# Editing a minibinder against a bacterial HPt domain-containing protein

A phenylalanine sits on a helix of the target, a bacterial HPt domain-containing protein, offering a nonpolar ring beside a cluster of acidic side chains. An 81-residue minibinder covers this site and the neighboring surface with its first and third helices. Every structure and binding outcome here comes from computational prediction, not measurement.

Target: MTVDQLQKHIDKIEASYEFFLAYAAQGVTGDREPNGELMGFLEATEEALVFLDEDLEVVMESLESSSEFLALADVVRQDAHKTRAAVTLVKVQPAISSQLIDNLNASIHFRALLTDLFLLDEAMKTSIKEETV

Starting binder: SRKRLAEVAILFLKALRELKKTASKDNKEAIDEAIAELEEALKELRNNPGPDSRDTRRAYLKIFMQISLFIRRVRQEQESQ

Binder helix 1 lies along target E18, L21, A22 and A25. Helix 3 runs from target E14 and D121, past F118, to D102. Each trial edits the template, meaning the best binder so far.

## Trial 1: V8I/K62L

V8I/K62L is predicted to strengthen binding. Isoleucine keeps valine's contacts with target L21 and A22 and also reaches E18. Leucine replaces lysine against target F118, where an uncharged side chain may suit the ring better. Either edit could be responsible, and both enter the template.

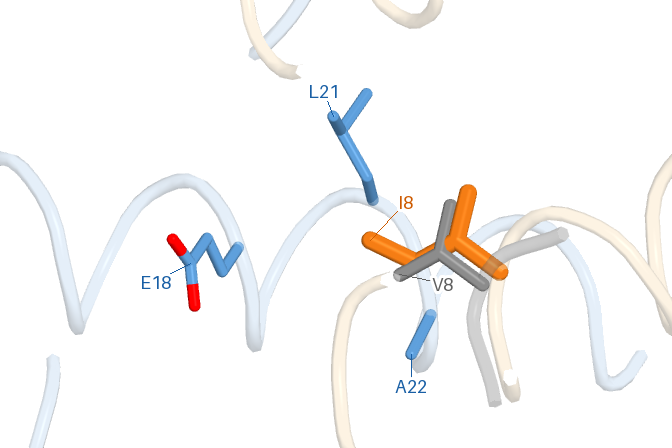
V8I beside target E18, L21 and A22, with the old side chain gray, the new one orange and target residues blue. The close-ups each come from a single predicted structure, whose polar contacts are dashed; the discussion ignores those that don't recur across predictions.

## Trial 2: E7D/R58K

E7D/R58K ranks worse than the template. The shorter aspartate loses the hydrogen bond from binder E7 to target Q26. Lysine retains arginine's contacts with target F118 and D121, but gives up the salt bridge to E14 and sits near the similarly charged K125.

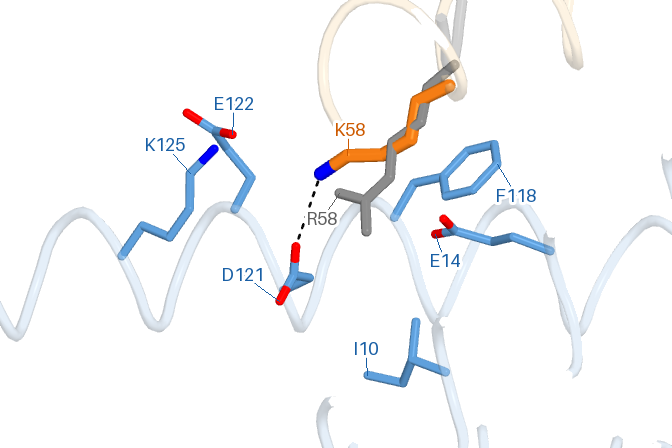
R58K among target E14, F118, D121 and K125.

## Trial 3: R58K/M65W

With R58K/M65W, the design is far less likely to bind, by the model. Lysine again loses the salt bridge to target E14. Binder M65 rests against target Y17, R111 and L114, whereas tryptophan meets only R111, suggesting that its bulky rings fit poorly.

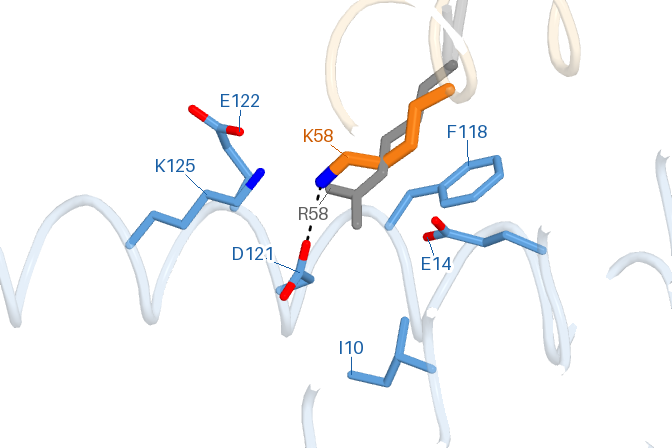
R58K with target E14, F118, D121 and E122.

## Trial 4: R4K/L11F

R4K/L11F is computed to be unfavorable. Lysine stays against target E18 but leaves F19, while phenylalanine keeps target A25 and Q26 but loses A22. A larger side chain does not necessarily cover more of the target.

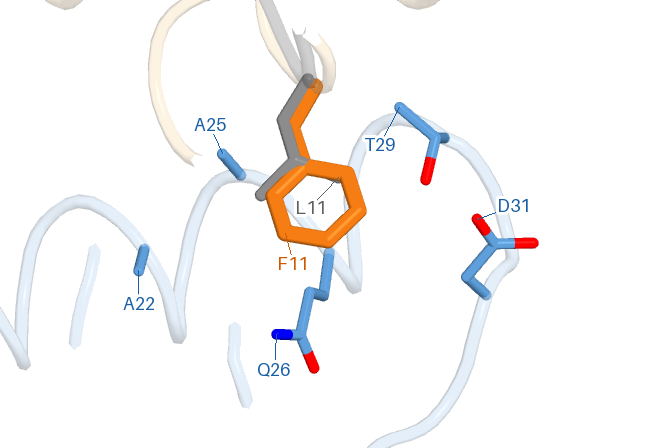
L11F near target A22, A25 and Q26.

## Trial 5: M65F/L69M

M65F/L69M ranks far worse. Phenylalanine touches target Y17 but loses R111 and L114, while the new methionine preserves leucine's contacts with target A106 and R111. Position 65 is the likelier cause, perhaps because a rigid ring cannot bend into place as methionine does.

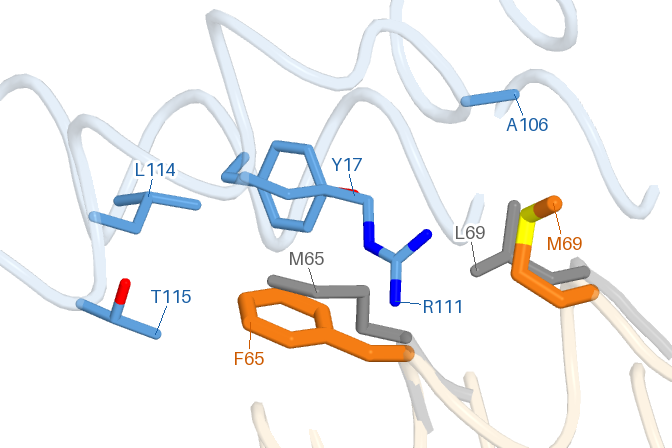
M65F/L69M beside target Y17, A106, R111 and L114.

## Trial 6: E7Q/R72V

E7Q/R72V is predicted to weaken binding greatly. Binder R72 forms a salt bridge with target D102, hydrogen-bonds to N103 and lies against A106. Short, uncharged valine merely touches D102. Glutamine at position 7 also loses the hydrogen bond to target Q26.

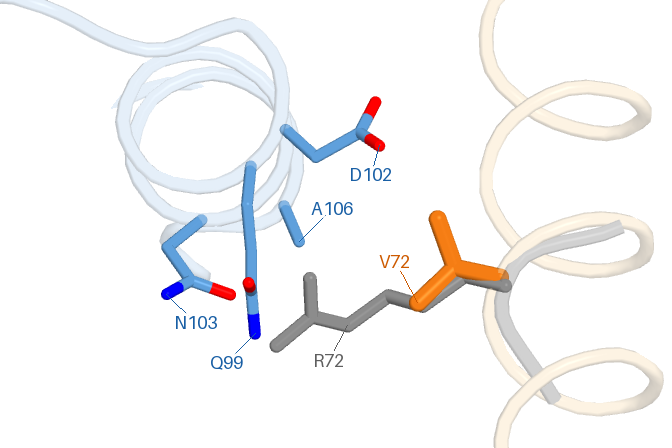
R72V facing target D102, N103 and A106.

## Trial 7: F12L/L62F

F12L/L62F ranks about the same, so the template stays. Leucine at position 12 only grazes target A25, while phenylalanine at 62 keeps target F118 and adds L114, which binder M65 no longer touches. Gains and losses may cancel, or each may matter little.

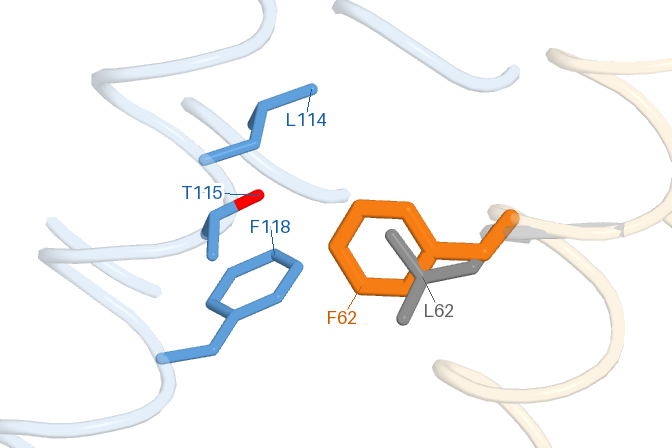
L62F beside target L114, T115 and F118.

## Trial 8: L62F/F64N

L62F/F64N is computed to be unfavorable. Binder F62 spreads across target L114, T115 and F118, and binder M65 again loses L114. Position 64 only brushes target L21 before and after, so its contacts explain little. Polar asparagine might instead disturb the binder's own packing.

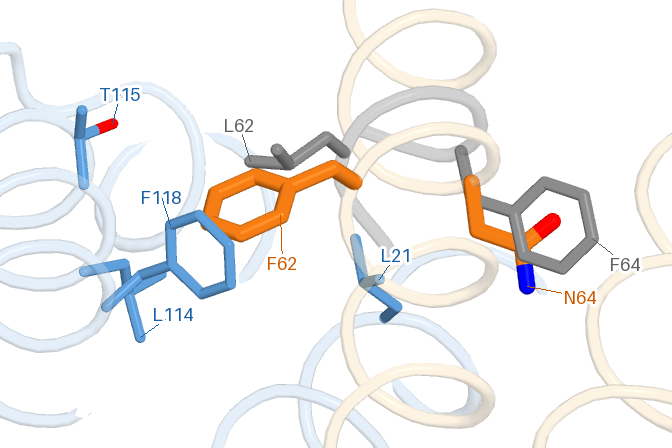
L62F/F64N with target L21, L114, T115 and F118.

## Trial 9: R58Y/M65E

R58Y/M65E makes the design much less likely to bind, by the model. Tyrosine keeps target F118 but cannot replace the salt bridges to E14 and D121. Glutamate hydrogen-bonds to target Y17 yet leaves R111 and L114. The whole binder shifts, and its S1 and R4 lose contact with target E18.

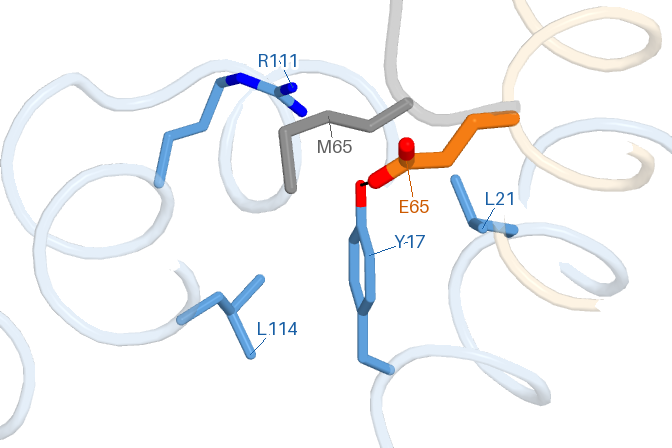
M65E among target Y17, L21, R111 and L114.

## Trial 10: L69E/R72E

L69E/R72E is computed to be strongly unfavorable. Binder E69 loses target A106. Binder E72 finds a salt bridge with target R111 but abandons D102, N103 and A106. The new charge pair apparently cannot make up for what leucine and arginine supply.

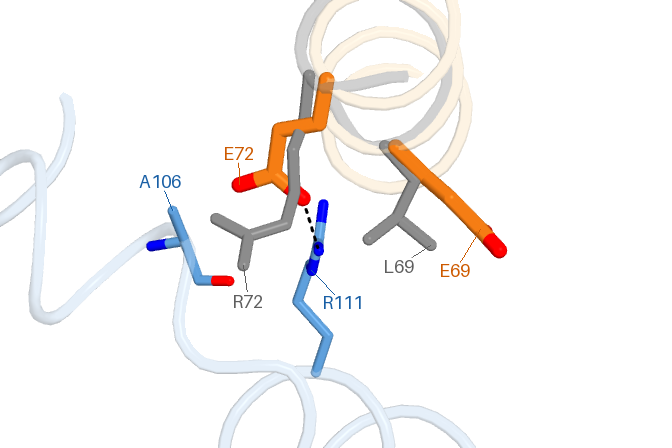
L69E/R72E near target A106 and R111, with the old binder superimposed on the new pose.

## Trial 11: L61M/F64I

L61M/F64I ranks worse. Methionine keeps target Y17 and E18 and extends to L114 and F118, while position 64 remains marginal to the interface. Elsewhere, binder M65 loses target L114, and helix 1 loses its hydrogen bond to Q26. Extra contacts at one position may come at the expense of others.

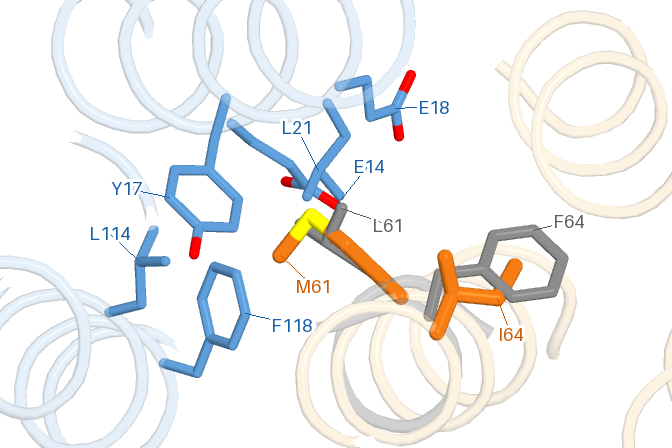
L61M/F64I with target Y17, E18, L21, L114 and F118.

## Trial 12: L5I/R72N

Weaker binding is predicted for L5I/R72N. Asparagine hydrogen-bonds to target D102, but lacks arginine's charge and no longer reaches N103 or A106. Isoleucine at position 5 also has only a glancing contact with target E18, where leucine rests steadily.

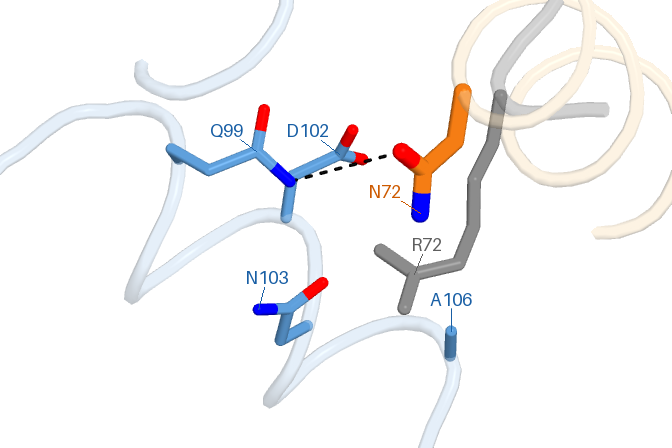
R72N beside target D102, N103 and A106.

## Trial 13: M65L/R72A

M65L/R72A ranks much worse than the template. Leucine keeps target Y17 and R111 but misses L114. Alanine gives up the polar bonds to target D102 and N103. Binder R75 pairs with D102 instead, evidently without making up the loss.

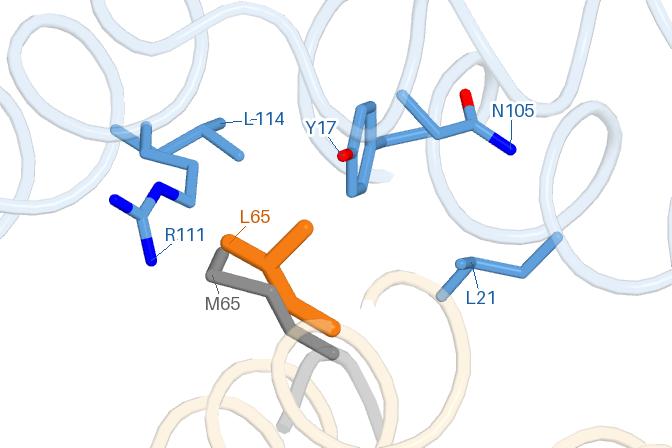
M65L among target Y17, R111 and L114.

## Trial 14: S1G/A15N

With S1G/A15N, the design is more likely to bind, by the model. Glycine preserves the hydrogen bond to target E18, which uses the binder's backbone. Where alanine makes no lasting contact, asparagine hydrogen-bonds to the backbone of target A25. That bond plausibly explains the gain, though neither edit is tested alone. Both join the template.

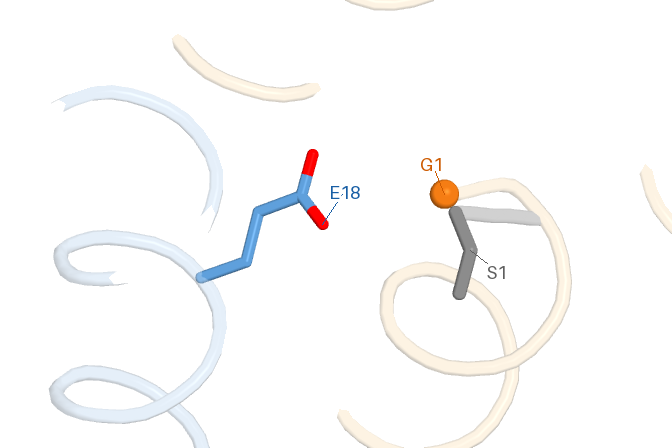
S1G next to target E18.

## Trial 15: L11E/R72Q

L11E/R72Q ranks worse than the updated template. Glutamate loses target A22 and brings a charge to a largely nonpolar patch. Glutamine hydrogen-bonds to the backbone of target D102, but the salt bridge and the contacts with N103 and A106 disappear.

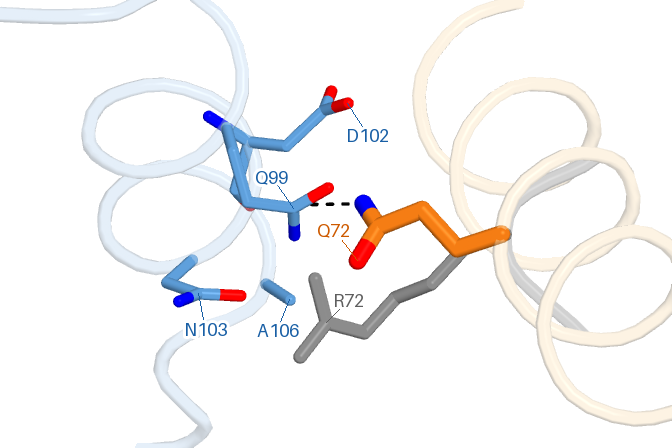
R72Q facing target D102, N103 and A106.

## Trial 16: R4Y/R58L

R4Y/R58L is predicted to weaken binding sharply. Tyrosine still lies against target E18 and F19, with a hydrogen bond replacing the salt bridge to E37. Leucine touches target E14 and F118 but cannot pair with E14 or D121. Packing at both positions survives, so lost positive charge is a plausible cause.

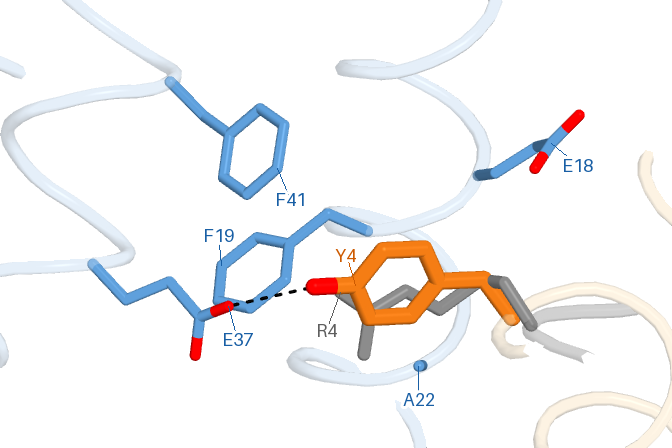
R4Y among target E18, F19, E37 and F41.

## Trial 17: L5F/I8A

L5F/I8A is computed to be highly unfavorable. Phenylalanine meets target E18, as leucine does. Alanine keeps only target A22, losing isoleucine's contacts with E18 and L21, which may leave a gap beneath helix 1.

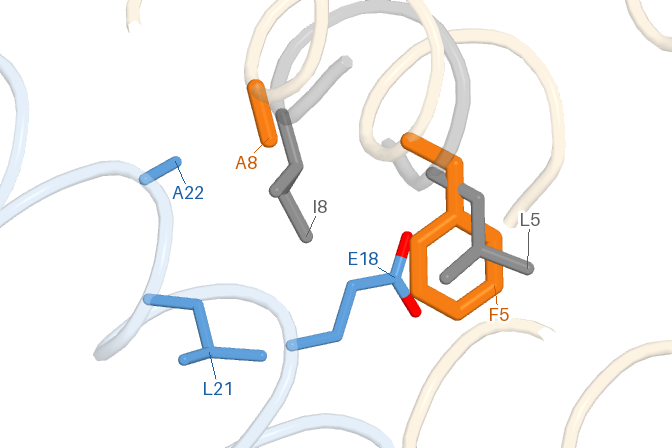
L5F/I8A beside target E18, L21 and A22.

## The design with S1G/V8I/A15N/K62L

The best design overall carries the edits from trials 1 and 14. It ranks better than the starting binder, and its interface is predicted with confidence.

Final binder: GRKRLAEIAILFLKNLRELKKTASKDNKEAIDEAIAELEEALKELRNNPGPDSRDTRRAYLLIFMQISLFIRRVRQEQESQ

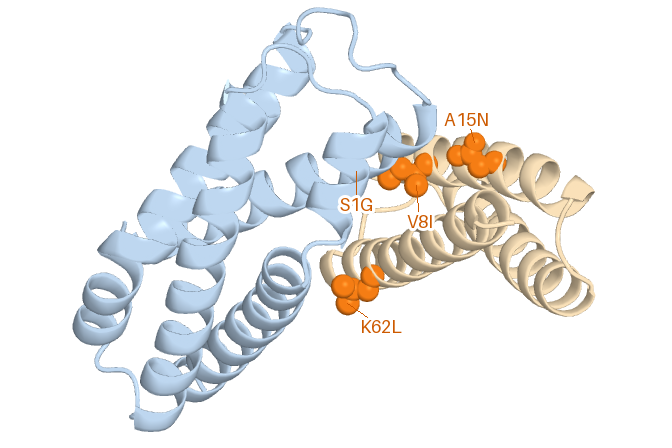
The final complex, with the target pale blue, the binder pale orange and side chains that differ from the start as orange spheres.

## What this target wants from a binder

Because the edits come in pairs, preferences at single positions are inferences. On binder helix 1, the predictions favor aliphatic I8 and L11 over the target patch formed by L21, A22 and A25, with polar N15 reaching the backbone of A25. On helix 3, they favor leucine at 61, a nonpolar residue at 62 against target F118, flexible M65 between target Y17, R111 and L114, and L69 against target A106.

Around this nonpolar center, the predictions favor arginines that pair with target acids while also lying against nearby residues: binder R4 with target E37, binder R58 with target E14 and D121, and binder R72 with target D102.

They disfavor replacing those arginines, even with lysine at 4 or 58, shrinking position 8 to alanine, and putting acids at 11, 65 or 69. Every trial that replaces binder M65, whether with an aromatic, branched or charged side chain, ranks far worse.